Designing an antibody Fv against an EF1B exchange domain protein

The target was the translation elongation factor EF1B beta/delta subunit guanine nucleotide exchange domain-containing protein of Ignisphaera aggregans.

Target sequence: MYIQNIKREKYINIFVLLKESENLKDLIKIIDSICIPKLCKYDIKKSFIDNFIYIKVYSVASPLKDFKQEVEKALEKLKDYISWMKVEVIEVK

Starting Fv, numbered sequentially along each chain: VH: QVQLVQSGAEVKKPGASVKVSCKASGYPVLLANIHWVRQAPGQGLEWMGRILPKYGDIKYAPRLQDRVTMTRDTSTSTVYMELSSLRSEDTAVYYCASLPTKLHYWGQGTTVTVSS VL: DVVMTQSPLSLPVTLGQPASISCKSSQSLLNDYLGNRLNWFQQRPGQSPRRLIYQASNRDPGVPDRFSGSGSGTDFTLKISRVEAEDVGVYYCLQSVKSPYLFGQGTRLEIK

Folding the sequences together gives this model.
């Protein structure tokens, strides 16, 4: 009998193309404003292009759909600094 | 083999305009900023502005913002810089450049001479 | 504006000897995530500029290892360990922290 210990991996991918790389600090402030109160964690992945930013957010306690919407709403504060963005819910079984 | 290939030399009279093209080939540079930099004879490098070709986001150097216009044509991977109300001090070599963190490309330069 | 100041502006060097070029910024160029936003360029006579160093200390592909960059924050140095004849030209630093992206004034390196 095989008993496999399957854990669900739940995280959010945030992709942002900033108009200027200097605004990365403002992006991080927005992510911190969400993750510090909610105790989520994130990794910032450097890309080939300085102003293209990938952030992986994990240890999210709230439903991922609601968290995605909260992130999208918070990023509206930076809309004048963002050329493109995408927020993805990832759930790996 | 990314290349930035610029249009040819121009001779203009004071008060005219010049439009320099910069065509990117090879690597898709549409997500990277393309910068315009000029150099007057015997002088240093002056940043003129940048454009993000895919989305058309533009930033001009404040010193030139009333006379410079940057545009793009994404279907040909070409960006343009137009400088109006030309003066003799605008005589320079004009460069386009793409400067991502780990890769960089400069055009060959376009000489613009403004003389009466 | 983040102003870049280079010294010296003229640098005569004996072939085979080391050379050192200083670049200072009016504000810190250090980004916690992107590193120091400082680039070094070489312009040989009659040629387009060529980037030598990015993020203050990383050599671009094809740049000889006699070129090195160092420094952090506001003070940066480009060094050439042994100057060769082909190193003649003008060297510029450039900040990429915020627009307008200002170059240093340039350092003219010549063989004396």
């Amino acid at each position: 009998m095989y008993i496999q210990n399957i854990k669900r991996e739940k995280y959010i991918n945030i992709f942002v193309l900033l108009k200027e790389s200097e605004n990365l600090k403002d992006l991080i402030k927005i992510i911190d404003s969400i993750c510090i109160p909610k105790l989520c964690k994130y990794d910032i992945k450097k890309s080939f292009i300085d102003n293209f930013i990938y952030i992986k957010v994990y240890s999210v306690a709230s439903p991922l759909k609601d968290f995605k919407q909260e992130v999208e709403k918070a990023l509206e504060k930076l809309k004048d600094y963002i050329s493109w963005m995408k927020v993805e819910v990832i759930e790996v079984k | 083999q990314v290349q930035l290939v610029q249009s040819g030399a121009e001779v203009k009279k004071p008060g005219a305009s010049v439009k320099v093209s910069c065509k990117a080939s090879g690597y898709p540079v549409l997500l990277a900023n393309i910068h315009w930099v000029r150099q007057a004879p015997g002088q240093g490098l002056e940043w003129m502005g940048r454009i993000l070709p895919k989305y058309g986001d533009i930033k001009y150097a404040p010193r030139l913002q009333d006379r410079v216009t940057m545009t793009r044509d994404t279907s040909t991977s070409t960006v343009y810089m137009e400088l109006s109300s030309l003066r003799s001090e605008d005589t320079a070599v004009y460069y386009c450049a793409s400067l991502p963190t780990k890769l960089h490309y400069w055009g060959q330069g376009t000489t613009v001479t403004v003389s009466s | 504006d983040v102003v870049m100041t280079q010294s010296p502006l003229s640098l005569p060097v004996t072939l085979g000897q080391p050379a050192s070029i200083s670049c200072k910024s009016s504000q810190s160029l250090l980004n916690d995530y992107l590193g120091n936003r400082l680039n070094w360029f070489q312009q040989r006579p009659g040629q387009s500029p060529r980037r030598l160093i990015y993020q203050a200390s990383n050599r671009d592909p094809g740049v000889p290892d006699r070129f090195s960059g160092s420094g952090s924050g506001t003070d940066f140095t480009l060094k050439i360990s042994r100057v060769e004849a082909e190193d003649v030209g003008v060297y510029y630093c450039l900040q990429s922290v915020k627009s307008p992206y200002l170059f240093g004034q340039g350092t003219r390196l010549e063989i004396k």

All structures and effects on binding were computed, not measured.

Candidate 1. Changing VH proline 100 to tyrosine and VL leucine 34 to tyrosine was predicted to stabilize the complex. The starting Fv could not be placed reliably on the target. Now VH Tyr100 lay against target loop residues Ile49, Asp50 and Asn51, hydrogen bonding to the last. VL Tyr34 met target Ser21, Leu24 and Lys46 and bonded to the Asp50 backbone. Both substitutions were kept.

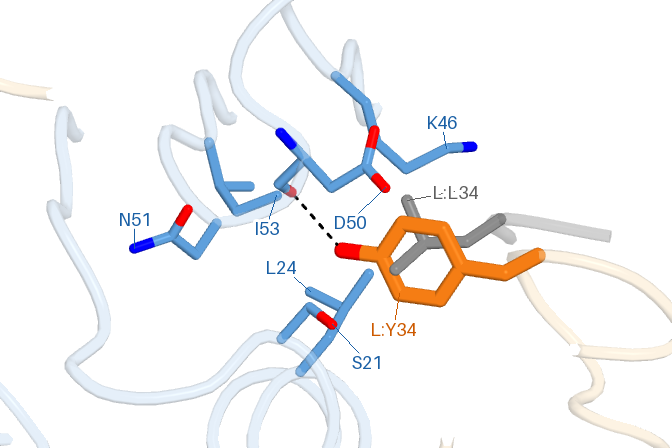
VL leucine 34 (gray) to tyrosine (orange), with target residues including Ser21, Leu24, Lys46 and Asp50 (blue). Here and below, any dashes link polar atoms that lie close in one sampled model; the discussion ignores those that don't recur across predictions.

Candidate 2. VL tyrosine 33 to histidine, with VL tyrosine 34 to phenylalanine, was predicted to destabilize the complex and left no dependable binding arrangement. VL Tyr33 had covered target Leu24, Ile28 and Ile44, a nonpolar patch that may suit histidine poorly. Phenylalanine, meanwhile, lacked the hydroxyl for bonding to target Asp50.

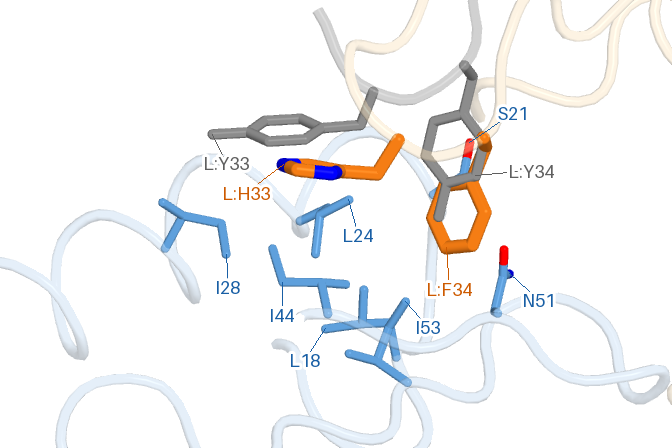
VL tyrosine 33 to histidine and tyrosine 34 to phenylalanine, near target Leu24, Ile28 and Ile44.

Candidate 3. Together, VH leucine 31 to isoleucine and VH tyrosine 100 to asparagine were predicted to stabilize the complex greatly. VH Ile31 settled against target Leu17 and Ile49, which leucine had only grazed. VH Asn100 exchanged the bond to target Asn51 for bonds to the Phe48 and Asp50 backbone, suggesting that a short amide fitted this loop. This became the best design so far.

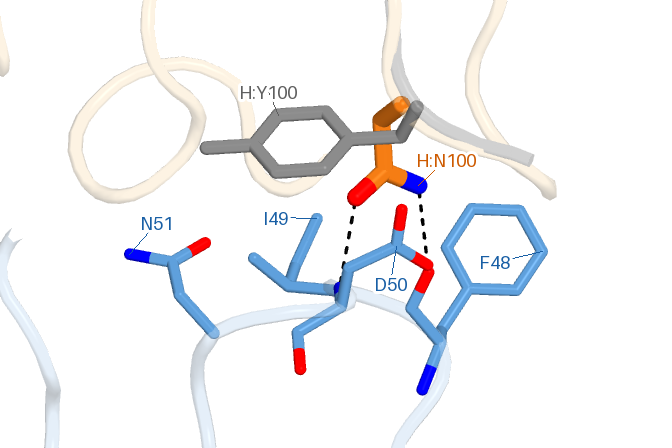
VH tyrosine 100 to asparagine, beside target Phe48 through Asn51.

Candidate 4. For VH arginine 50 to isoleucine and VL tyrosine 34 to phenylalanine, the prediction was strong destabilization, with no reliable placement. Isoleucine could not reproduce arginine's salt bridge to target Glu20, and the hydroxyl serving the target Asp50 backbone was again missing. Either loss could have been responsible.

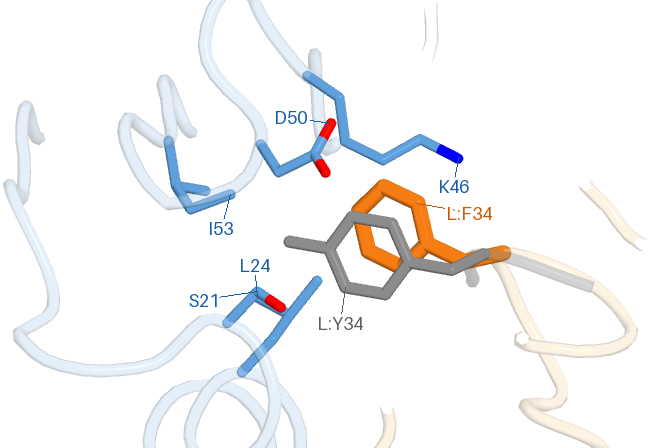
VL tyrosine 34 to phenylalanine, overlaid on the earlier complex near target Leu24, Lys46 and Asp50.

Candidate 5. VH tyrosine 55 to tryptophan and VH leucine 103 to phenylalanine were predicted to destabilize the complex. Tryptophan touched the same target residues as tyrosine, Leu17, Ser83 and Trp84, while VH Phe103 kept target Phe48 but lost Ile49. The added bulk reached no new partners.

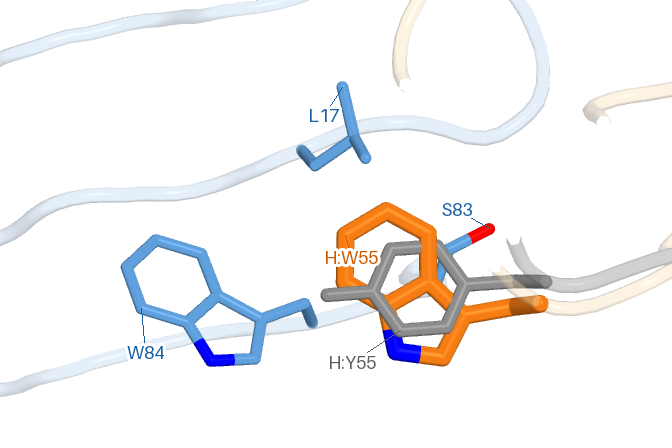
VH tyrosine 55 to tryptophan, with target Leu17, Ser83 and Trp84.

Candidate 6. Substituting VH aspartate 57 to tyrosine and VH asparagine 100 to glutamate was predicted to destabilize the complex severely. VH Tyr57 gained a hydrogen bond to target Glu20 but forfeited the salt bridge to Lys19 and a bond to Ser83. VH Glu100 brought a like charge near target Asp50. Elsewhere, VH Asn33 lost its bond to the target Lys19 backbone.

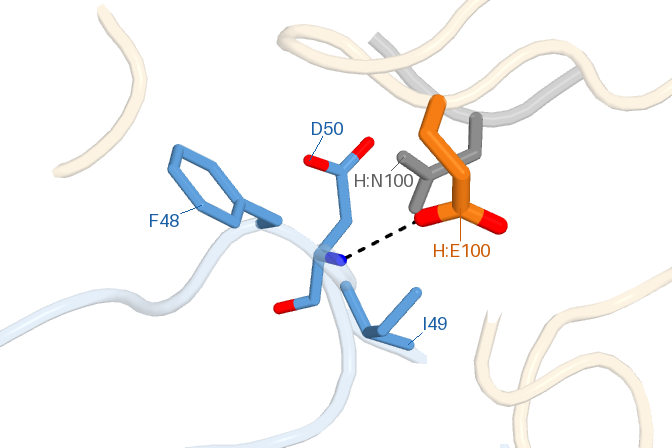
VH asparagine 100 to glutamate, with target Phe48, Ile49 and Asp50.

Candidate 7. With VH isoleucine 31 to phenylalanine and VH lysine 59 to arginine, the complex was predicted to be destabilized. The ring merely brushed target Leu17 and Ile49, where the branched isoleucine had apparently fitted better. Neither residue at VH position 59 made much contact with target Glu20.

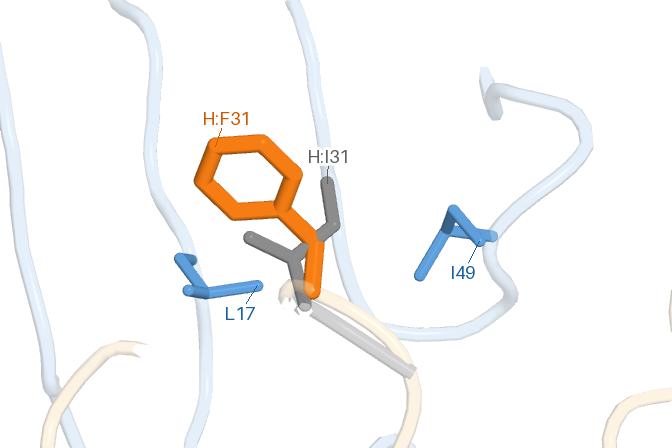
VH isoleucine 31 to phenylalanine, beside target Leu17 and Ile49.

Candidate 8. VH aspartate 57 to asparagine plus VH threonine 101 to tyrosine gave a predicted destabilization. Neutral VH Asn57 still touched target Lys19 and bonded to Ser83, but the salt bridge was gone. VH Tyr101 retained the main-chain bond to target Asp50 without threonine's side-chain bond. Both polar losses plausibly mattered.

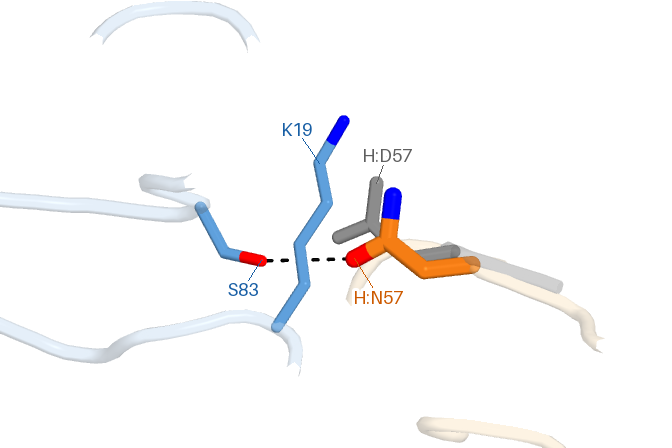
VH aspartate 57 to asparagine, with target Lys19 and Ser83.

Candidate 9. Changing VH proline 28 to methionine and VH arginine 50 to glycine was predicted to destabilize the complex greatly, leaving its geometry uncertain. Proline had rested on target Ile49, and arginine had paired with target Glu20. As in candidate 4, the missing salt bridge was a likely contributor, though never tested alone.

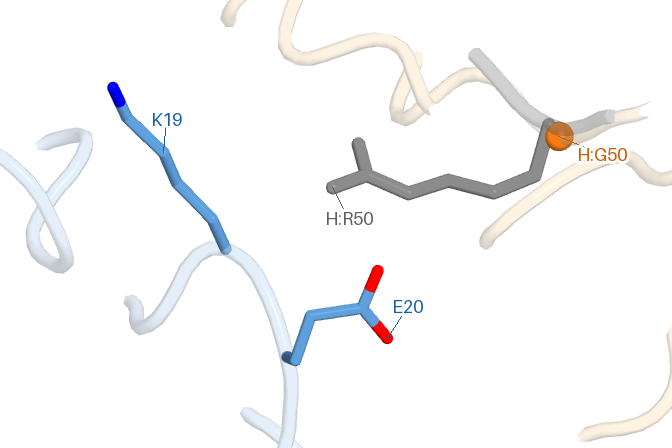
VH arginine 50 to glycine, overlaid on the earlier complex near target Lys19 and Glu20.

Candidate 10. VH asparagine 100 to glutamate and VL tyrosine 33 to phenylalanine left predicted stability essentially unchanged, and neither was adopted. Glutamate bonded to the target Asp50 backbone despite the like charge. VL Phe33 lost target Ile28 but preserved contact with Leu24 and Ile44 and the main-chain bond to Lys46. Unless the two effects cancelled, this pointed to VH position 57 as the larger problem in candidate 6.

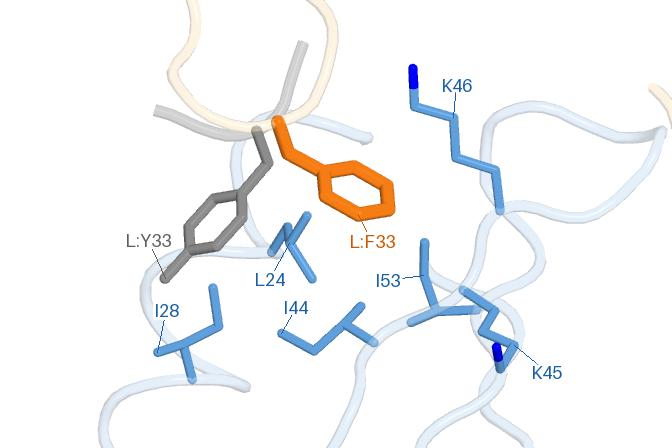
VL tyrosine 33 to phenylalanine, among target Leu24, Ile28, Ile44 and Lys46.

Candidate 11. Pairing VH asparagine 100 to arginine with VL lysine 98 to leucine was predicted to destabilize the complex sharply. Arginine formed no salt bridge with target Asp50, touching only Ile49 and losing asparagine's backbone bonds, perhaps because it was too long. VL Leu98 still met target Glu22 but offered no complementary charge.

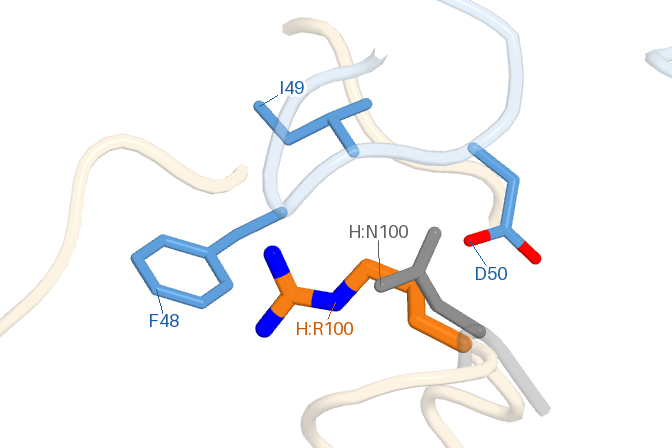
VH asparagine 100 to arginine, near target Phe48, Ile49 and Asp50.

Candidate 12. VH aspartate 57 to glutamine and VL tyrosine 33 to arginine produced a large predicted destabilization, and no trustworthy arrangement emerged. Glutamine removed the charge facing target Lys19, while arginine introduced one where tyrosine had covered nonpolar target Leu24, Ile28 and Ile44. Both were plausible penalties.

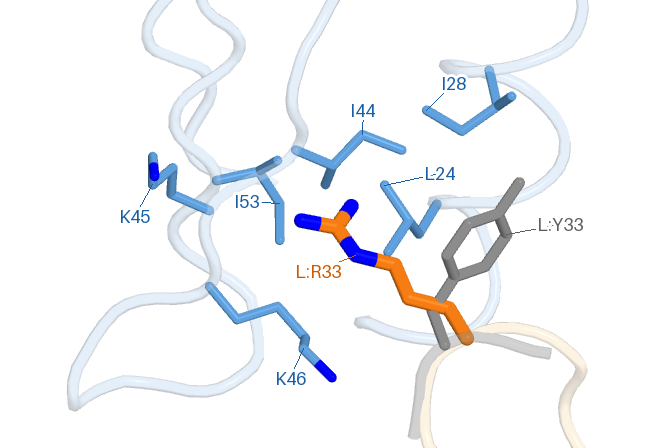
VL tyrosine 33 to arginine, overlaid on the earlier complex near target Leu24, Ile28 and Ile44.

Candidate 13. Changing VH proline 28 to leucine and VH tyrosine 55 to glycine was predicted to stabilize the complex. Both positions lost most of their contact, but VH Lys54 took over target Leu17 and Trp84 from the tyrosine and bonded through its main chain to Ser83. Glycine may have given the loop room or flexibility to approach. Although bonds from VH Asn100 to target Phe48 and from VL Tyr101 to target Glu20 disappeared, this became the best design so far.

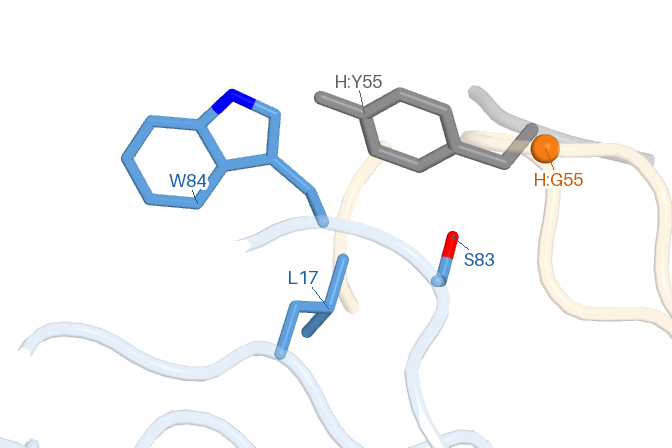
VH tyrosine 55 to glycine, with target Leu17, Ser83 and Trp84.

Candidate 14. VL tyrosine 34 to arginine, alongside VL valine 97 to isoleucine, was predicted to destabilize the complex. Arginine kept the bond to the target Asp50 backbone but lost Ser21, Leu24 and Lys46, suggesting that the ring's packing mattered too. VL position 97 remained at the fringe of target Glu22.

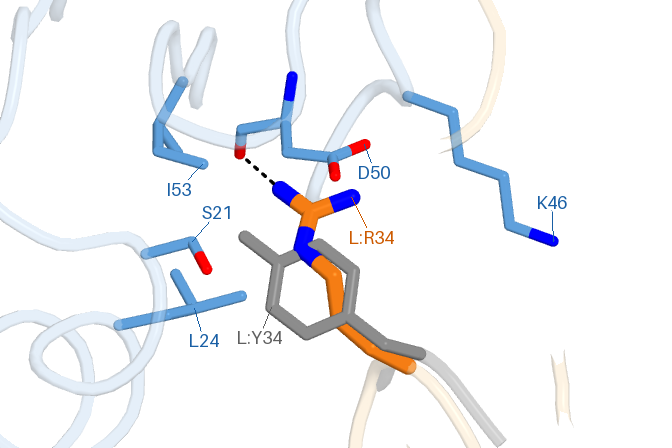
VL tyrosine 34 to arginine, near target Ser21, Leu24, Lys46 and Asp50.

Candidate 15. For VH leucine 103 to isoleucine and VL tyrosine 33 to leucine, destabilization was predicted. VH Ile103 added target Phe48, and VL Leu33 traded packing against target Ile28 for Lys46. With further gains and losses elsewhere, the contacts did not clearly explain the result.

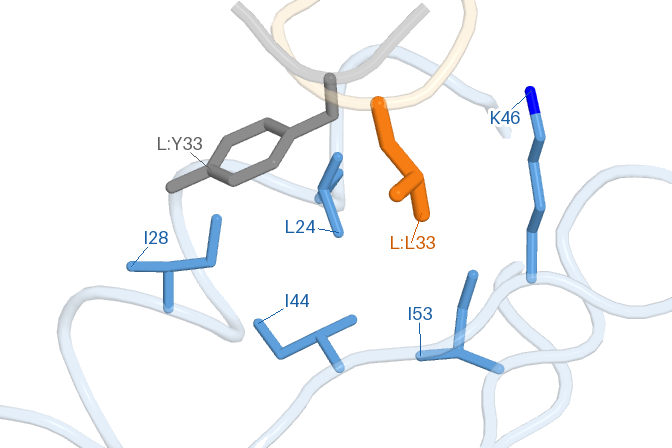
VL tyrosine 33 to leucine, among target Leu24, Ile28, Ile44 and Lys46.

Candidate 16. Combined, VH arginine 50 to tyrosine and VL tyrosine 34 to arginine were predicted to destabilize the complex strongly. VH Tyr50 replaced the salt bridge to target Glu20 with a hydrogen bond, and VL Arg34 shed the same contacts as in candidate 14. The larger penalty here suggested that target Glu20 preferred a charged partner.

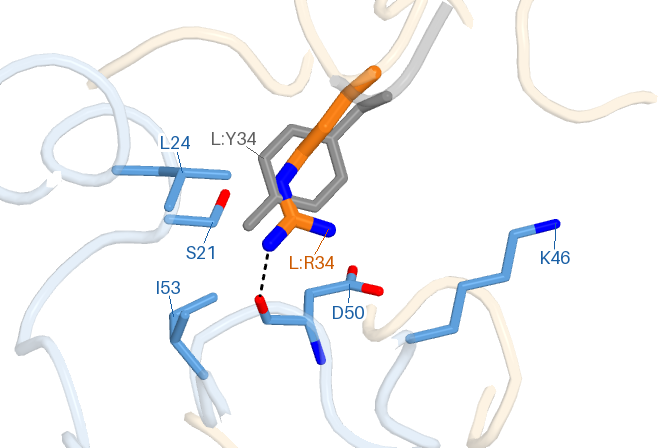
VL tyrosine 34 to arginine, beside target Ser21, Leu24, Lys46 and Asp50.

Candidate 17. VH asparagine 100 to serine and VH lysine 102 to serine were predicted to destabilize the complex. VH Ser102 still contacted target Phe48, but VH Ser100 scarcely reached the loop and lost the bond to the target Asp50 backbone, probably because it was too short.

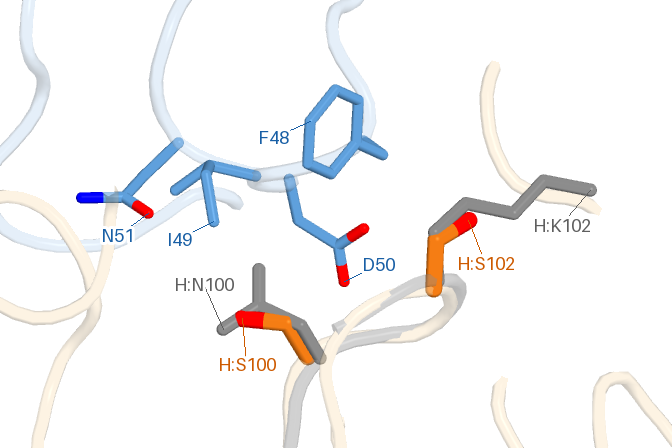
VH asparagine 100 to serine and lysine 102 to serine, with target Phe48 through Asn51.

Candidate 13 was the best overall, with a predicted complex far more stable than the starting one. It carried the new residues VH Leu28, Ile31, Gly55 and Asn100 and VL Tyr34.

Final design: VH: QVQLVQSGAEVKKPGASVKVSCKASGYLVLIANIHWVRQAPGQGLEWMGRILPKGGDIKYAPRLQDRVTMTRDTSTSTVYMELSSLRSEDTAVYYCASLNTKLHYWGQGTTVTVSS VL: DVVMTQSPLSLPVTLGQPASISCKSSQSLLNDYYGNRLNWFQQRPGQSPRRLIYQASNRDPGVPDRFSGSGSGTDFTLKISRVEAEDVGVYYCLQSVKSPYLFGQGTRLEIK

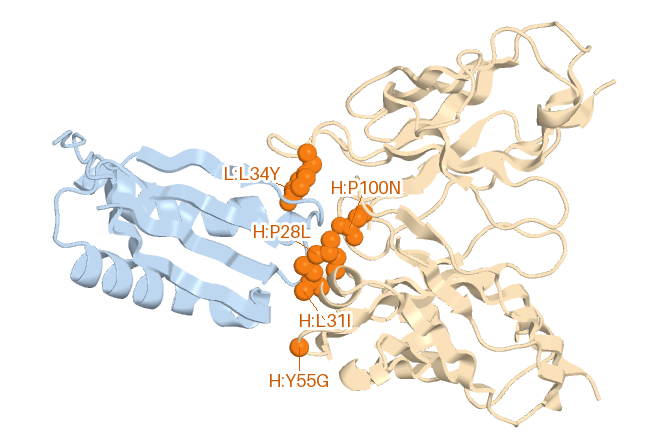
The final complex, with the target pale blue, the Fv pale orange and side chains differing from the start as orange spheres.

Because substitutions came in pairs, preferences at single positions remained inferences. The predictions favored complementary charges, with VH Arg50 facing target Glu20 and VH Asp57 facing target Lys19. Around target Asp50 they favored compact hydrogen bonding residues, VH Asn100 and Thr101, together with both the ring and the hydroxyl of VL Tyr34. The nonpolar patches were best served by an aromatic residue at VL position 33 over target Leu24 and Ile44, and by aliphatic VH Ile31 and Leu103 against target Ile49. Glycine at VH position 55 apparently let VH Lys54 reach the target. The predictions disfavored designs that removed either charge pair, put arginine at VL position 33 or 34, put arginine or serine at VH position 100, or added aromatic bulk at VH position 31, 55 or 103.